# Recognition of a DUF5961 protein by a minibinder

The target was a DUF5961 family protein from Phenylobacterium sp.

Target sequence: MTAASSFCAFAVHDGRAHGHAVEAESFADAALQFVEVWHPEPDEGEAVRIVVRDQASGEEQCFVVELGLADVQPCEAGRLAS

Starting binder: SALTLRFLPGYGRIYRKNGHLMLRRLARVRTASGRRFFVTLTYDPDTDEIEVRVLPGASALSEAEIREIERLARERFEELRREAA

Predicted structure:
Amino acid sequence: MTAASSFCAFAVHDGRAHGHAVEAESFADAALQFVEVWHPEPDEGEAVRIVVRDQASGEEQCFVVELGLADVQPCEAGRLAS
Amino acid sequence: SALTLRFLPGYGRIYRKNGHLMLRRLARVRTASGRRFFVTLTYDPDTDEIEVRVLPGASALSEAEIREIERLARERFEELRREAA
């Protein structure tokens, strides 16, 4: 049914130059896959913000991965997401 | 049959809300067809209910996938709860 897509993911505090290719079925899955493989340093507490770009479309989405809460949530909606 | 579920180490919590124990985990799923994705799992031991949710924006699970994930998760949560005693 669903095929994996090719994404590029990076932690916000590390910057886009430190992005890594990730294959996953969705933007959020790519974000969590990135965190599980590369273990970026958390921002504050035990959360890290990850930007994920679909390599084919160029669309980007942002997620907060909260390790201590076992949670993945979209970043707060803002008109400044770009 | 071929669906597997693995809790991610370090991606879980046991917490209380108003004295109510809750268990929550992130888990990796691999299906018989070769799909790989994550879910969030929440277990309420007072009601014996398990909630299975895909990550935000991910494709919905079939009813059969949900039932199988619930079955596997219940076994794992029960093990985890006993180990935490």
């Amino acid at each position: 049914m669903t095929a994996a897509s090719s994404f590029c993911a990076f932690a916000v505090h590390d910057g886009r130059a430190h992005g890594h290719a990730v294959e996953a079925e969705s933007f959020a899955d790519a974000a969590l896959q990135f965190v599980e493989v590369w273990h970026p340093e958390p921002d504050e507490g035990e959360a890290v913000r990850i930007v994920v770009r679909d390599q084919a479309s160029g669309e980007e989405q942002c997620f907060v991965v909260e390790l201590g809460l076992a949670d993945v949530q979209p970043c707060e909606a803002g008109r400044l997401a770009s | 049959s071929a669906l597997t579920l693995r809790f991610l180490p370090g991606y879980g919590r046991i917490y209380r809300k108003n004295g109510h124990l809750m268990l929550r985990r992130l888990a990796r799923v691999r299906t018989a067809s070769g799909r790989r994705f994550f879910v969030t799992l929440t277990y309420d031991p007072d009601t014996d209910e398990i909630e299975v949710r895909v990550l935000p924006g991910a494709s919905a699970l079939s009813e059969a996938e949900i039932r199988e994930i619930e079955r596997l998760a219940r076994e794992r949560f029960e093990e985890l709860r006993r180990e935490a005693a």

All structures and effects on binding described here came from calculation, not experiment.

## The binder's strands and loops

The first candidate had histidine in place of Arg13, a second-strand residue that lay against target Leu69. Predicted affinity increased, and this became the reference, the design on which further substitutions were made and judged. Histidine kept the contact, while binder Pro56 gained one with target Val72. The local contacts did not explain the improvement.

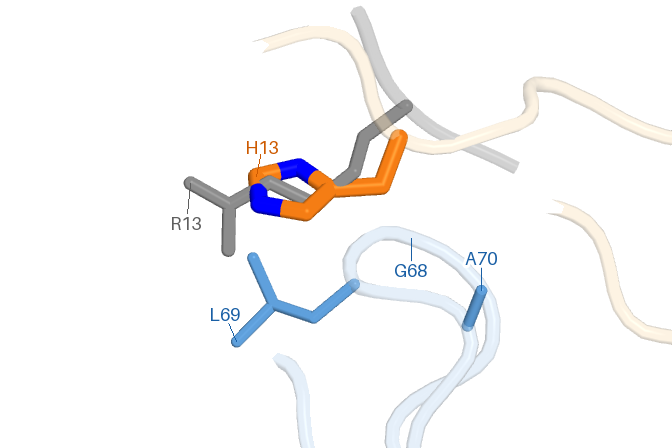
Histidine (orange) in place of Arg13 (gray), with target Gly68, Leu69 and Ala70 in blue. Dashes in these pictures mark polar contacts in a single prediction; only those that persist from model to model count as bonds in the text.

Next came alanine in place of Gly12, tyrosine in place of Phe38 and arginine in place of Ser59. Phe38, on the fourth strand, rested on target Asp29, Leu32 and Gln33; the others made little or no contact. The candidate came out ahead in the prediction and became the reference. Tyr38 preserved the packing and a backbone hydrogen bond to target Asp29, and added a hydrogen bond to target Glu36, which lost its salt bridge with binder Arg28. The hydroxyl plausibly helped, but was never tested alone.

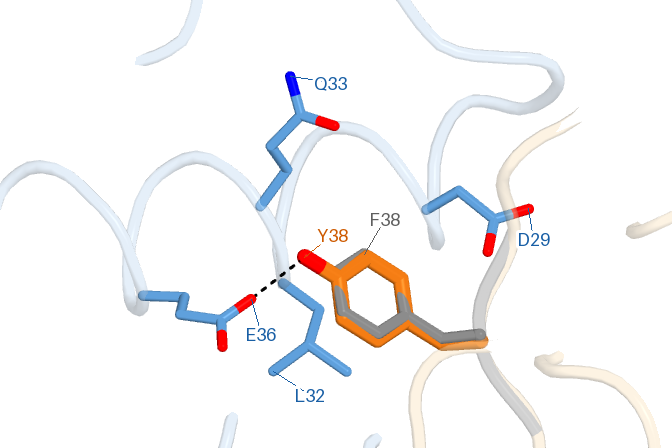
Tyrosine in place of Phe38, with target Asp29, Leu32, Gln33 and Glu36.

The third candidate carried glutamate in place of Tyr11, serine in place of Leu26, leucine in place of Phe37 and glycine in place of Ala58. Loop residue Tyr11 and third-strand Leu26 both covered target Leu32 and Ala70; the others only grazed the target. It was predicted to bind much more weakly. The binder shifted, and although Ser26 hydrogen-bonded to the target backbone, this probably could not repay the lost hydrophobic cover.

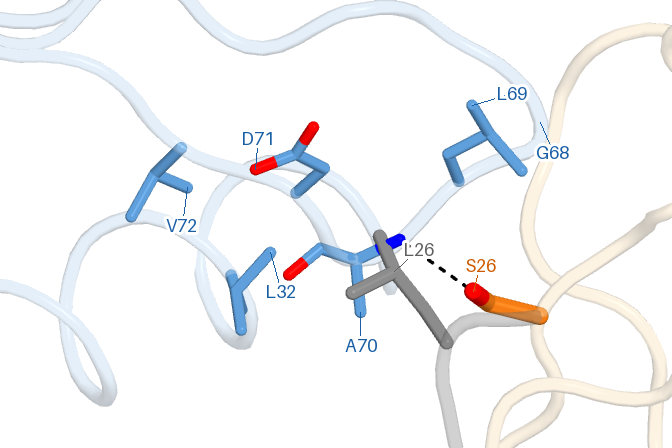
Serine in place of Leu26, with target Leu32, Gly68, Leu69 and Ala70.

## Along the target helix and beside Ala70

Lysine in place of Arg6, threonine in place of Ala12 and lysine in place of Tyr38 were tried together. Arg6 had formed a salt bridge with target Glu36, also Tyr38's partner, while Ala12 brushed target Gly68 and Ala70. Predicted affinity decreased sharply, and no reliable binding arrangement emerged. Losing the aromatic ring against the target helix was one possible cause.

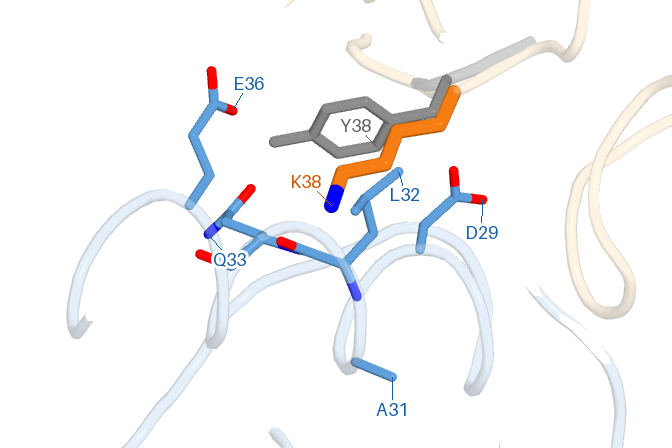
Lysine in place of Tyr38, overlaid on the reference pose, with target Asp29, Leu32 and Glu36.

Glutamine in place of Thr40 lengthened a fourth-strand side chain that scarcely reached target Ala70. Predicted affinity was essentially unchanged, so the reference stood. Gln40 hydrogen-bonded to target Asp71 and the backbone of target Ala70, perhaps merely replacing bonds to water.

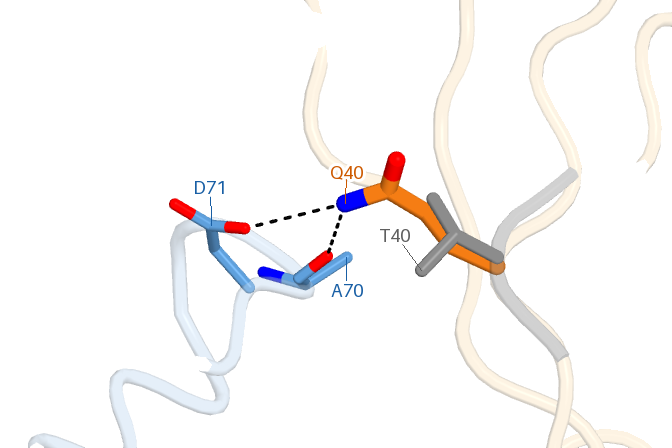
Glutamine in place of Thr40, with target Ala70 and Asp71.

Another candidate combined glutamine in place of Leu26, tyrosine in place of Arg28 and glutamate in place of Arg59. Leu26 sat on target Leu32 and Ala70, while Arg28 skimmed target Glu36, and Arg59 target Glu25. The predicted effect was strongly negative, with no trustworthy complex. A polar amide on a hydrophobic patch, or less positive charge facing an acidic surface, could have been responsible.

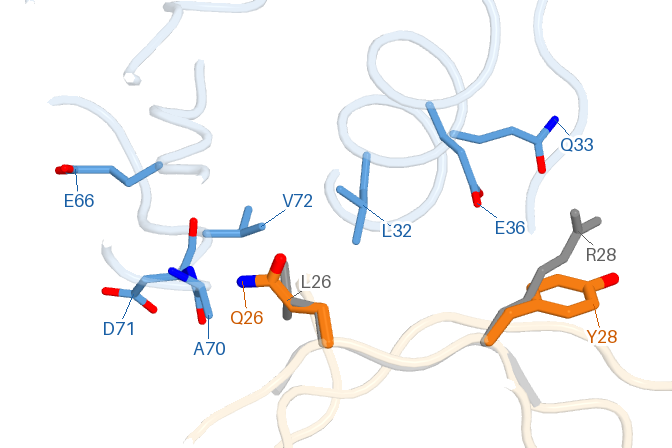
Glutamine in place of Leu26 and tyrosine in place of Arg28, overlaid on the reference pose, with target Leu32, Glu36 and Ala70.

Proline in place of Arg6 changed only the first-strand partner of target Glu36. This candidate came out far behind in the prediction and could not be placed with confidence. Proline cannot form the salt bridge and lacks the amide hydrogen used in strand pairing, so both contact and fold may have suffered.

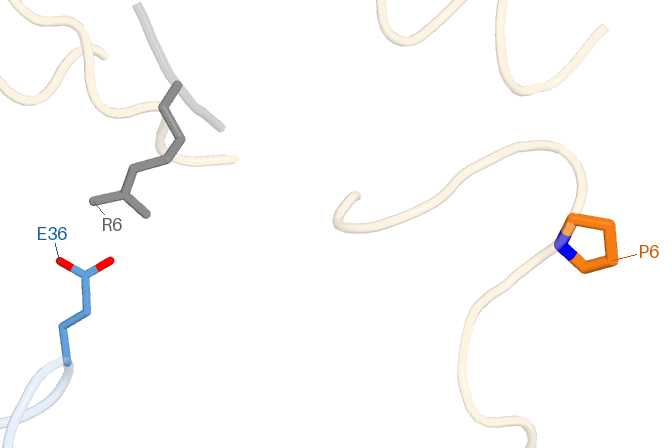
Proline in place of Arg6, overlaid on the reference pose, with target Glu36.

## Around target Leu67 and Leu69

Lysine in place of Gly10 added a side chain where a binder loop lightly touched target Leu67. The predicted effect was neutral, and the lysine was not kept. It too only grazed that leucine, suggesting that added charge did little without a partner.

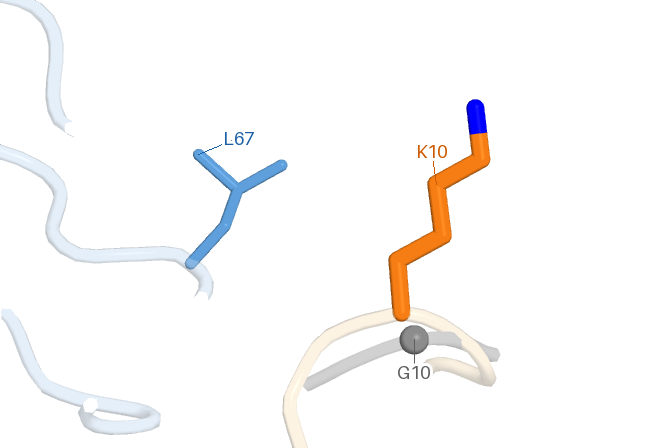
Lysine in place of Gly10, with target Leu67.

The ninth candidate had asparagine in place of Leu8, phenylalanine in place of both Tyr11 and His13, and lysine in place of the peripheral Arg59. Leu8 and Tyr11 had leaned on target Leu32, and His13 had hydrogen-bonded to the backbone of target Gly68. Predicted affinity decreased greatly. Asn8 gained a hydrogen bond to target Glu36, but neither it nor Phe11 packed against target Leu32, and Phe13 lost histidine's bond. Together these losses probably outweighed the gain.

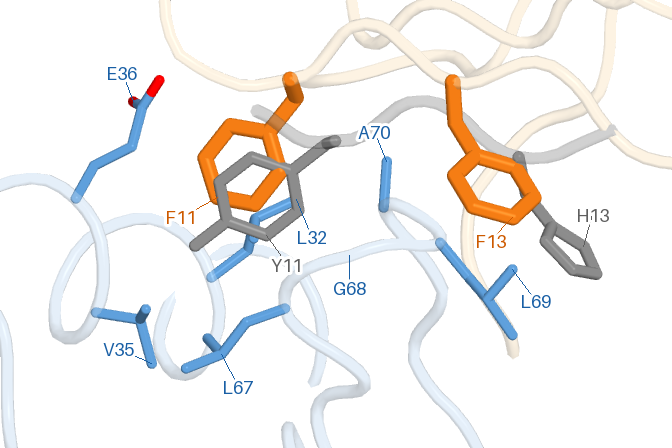
Phenylalanine in place of Tyr11 and His13, with target Leu32, Leu67, Gly68 and Leu69.

Arginine in place of His13 was then joined by tryptophan in place of Tyr38, alanine in place of Pro56 and serine in place of Arg59. His13 had contacted target Gly68 and Leu69, Tyr38 the target helix, and Pro56 target Val72 and Pro74. Much weaker binding was predicted, without a dependable structure. Tryptophan may have been too bulky, or alanine too small to replace proline's packing.

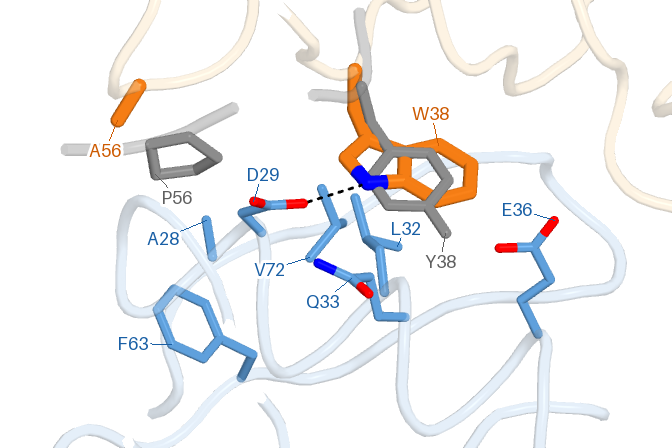
Tryptophan in place of Tyr38 and alanine in place of Pro56, overlaid on the reference pose, with target Leu32, Glu36 and Val72.

Tyrosine in place of Arg24 altered a third-strand residue that hydrogen-bonded to the backbone of target Leu69 and Ala70. The predicted effect was large and negative. Tyrosine merely lay against target Ala70; the binder also lost His13's hydrogen bond and its loop packing on target Val72. Arginine, which can donate to several carbonyls, apparently held this edge in position.

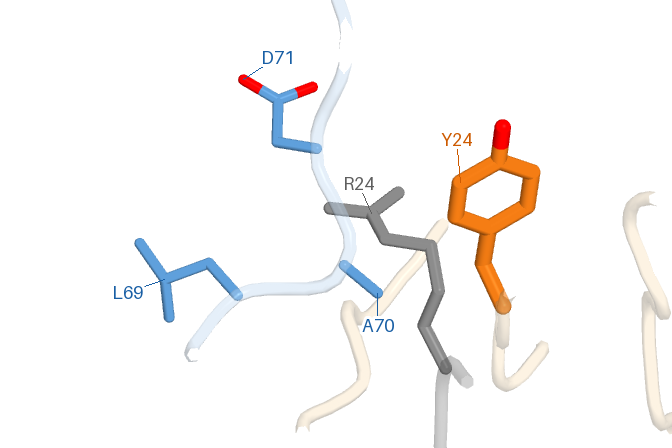
Tyrosine in place of Arg24, with target Leu69, Ala70 and Asp71.

## The rim at target Glu25

One candidate brought tyrosine in place of Arg25, glutamine in place of Phe37 and phenylalanine in place of Arg59. Binder Arg25 had brushed target Ala70, and the other two target Glu25. It fell far behind in the prediction, with its placement uncertain. Such light contacts did not explain so large a loss.

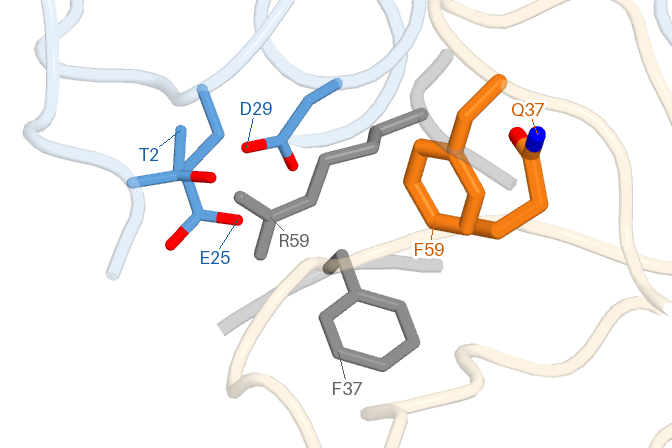
Phenylalanine in place of Arg59 and glutamine in place of Phe37, with target Thr2, Glu25 and Asp29.

The next had phenylalanine in place of Leu26, valine in place of Arg35, tyrosine in place of Phe37 and glutamate in place of Thr40. Leu26 had met target Leu32 and Ala70, and Arg35 had paired with target Glu25; the others made marginal contact. Predicted affinity decreased steeply, and no clear binding mode was found. Crowding, removal of the salt bridge and repulsion from target Asp71 were all plausible causes.

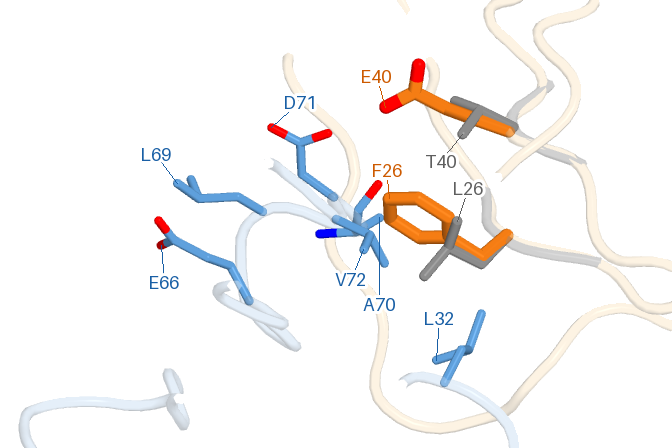
Phenylalanine in place of Leu26 and glutamate in place of Thr40, overlaid on the reference pose, with target Leu32, Ala70 and Asp71.

## From target Gly68 to Pro74

Arginine in place of His13, now alone, restored the starting residue where histidine touched target Gly68 and Leu69. It came out about level in the prediction, and histidine stayed. Arginine kept the packing but lost the hydrogen bond, possibly offset by a salt bridge between binder Arg24 and target Asp71. Histidine's earlier advantage thus seemed to depend on context.

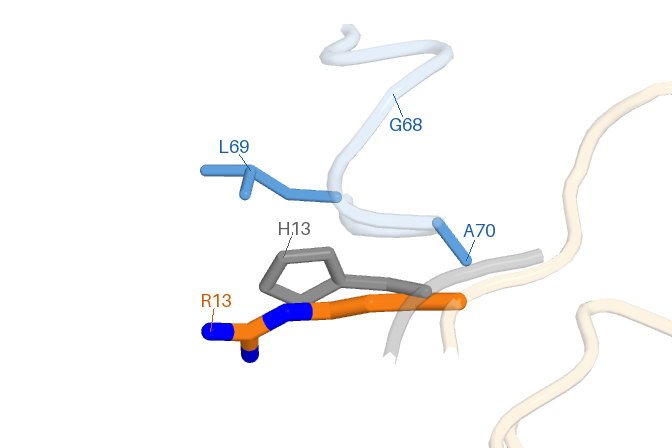
Arginine in place of His13, with target Gly68, Leu69 and Ala70.

Phenylalanine in place of His13 was combined with valine in place of Tyr38, tryptophan in place of Pro56 and leucine in place of Gly57. The old residues had touched target Leu69, Leu32, Val72 and, faintly, Ser26, respectively. The candidate was predicted to bind far more weakly, and its orientation was unresolved. Loss of the tyrosine ring or added bulk in the loop may have been to blame.

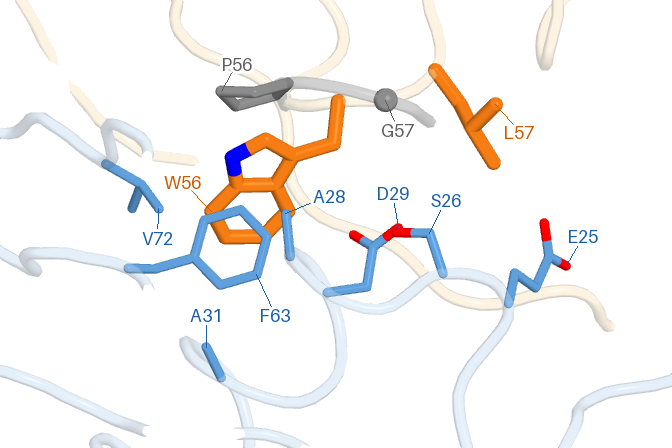
Tryptophan in place of Pro56 and leucine in place of Gly57, overlaid on the reference pose, with target Ser26, Asp29 and Val72.

A further candidate carried alanine in place of Ile14, glutamine in place of Thr40, isoleucine in place of Glu65 and arginine in place of Glu78. Thr40 had grazed target Ala70; second-strand Ile14 and the two helical glutamates had no lasting target contact. Predicted affinity increased, making this the reference. Gln40 again bonded to target Ala70 and Asp71, while the other three stayed off the interface. Because glutamine alone had been neutral, those three probably contributed, perhaps through the fold or a more positive charge near the acidic target.

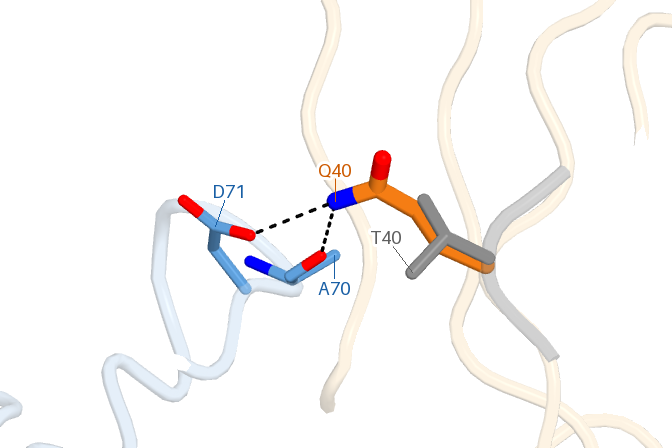
Glutamine in place of Thr40, with target Ala70 and Asp71.

## The whole interface

That candidate was the best overall, far ahead of the starting binder in the prediction and with a confidently modelled interface. It carried Ala12, His13, Ala14, Tyr38, Gln40, Arg59, Ile65 and Arg78.

Final binder: SALTLRFLPGYAHAYRKNGHLMLRRLARVRTASGRRFYVQLTYDPDTDEIEVRVLPGARALSEAIIREIERLARERFRELRREAA

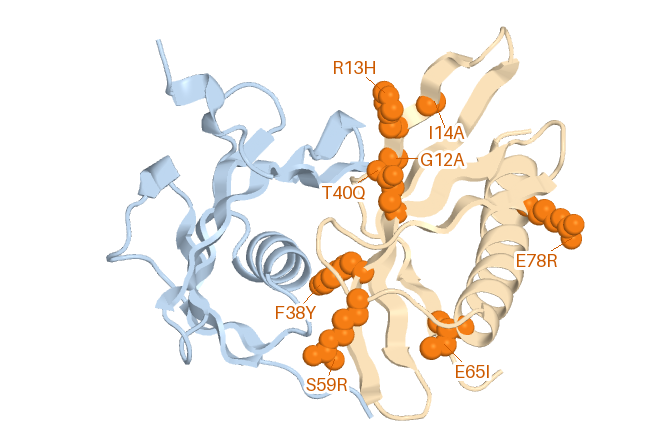
The final complex, with the target pale blue, the binder pale orange and side chains differing from the start as orange spheres.

The predictions favored hydrophobic cover of target Leu32 by binder Leu8, Tyr11, Leu26, Tyr38 and Leu55, with Pro56 against target Val72 and Pro74. Around this core they favored arginines at binder positions 6 and 35, facing target Glu36 and Glu25, and hydrogen-bond donors to the target backbone from Gly68 to Ala70, above all Arg24. Binder position 13 accepted histidine or arginine, and position 40 threonine or glutamine.

The clearest substitutions to avoid were proline at position 6 and tyrosine at 24. On evidence from combined substitutions only, the predictions also disfavored polar residues in the core, size changes at positions 26, 38 and 56, and new acidic side chains facing the target.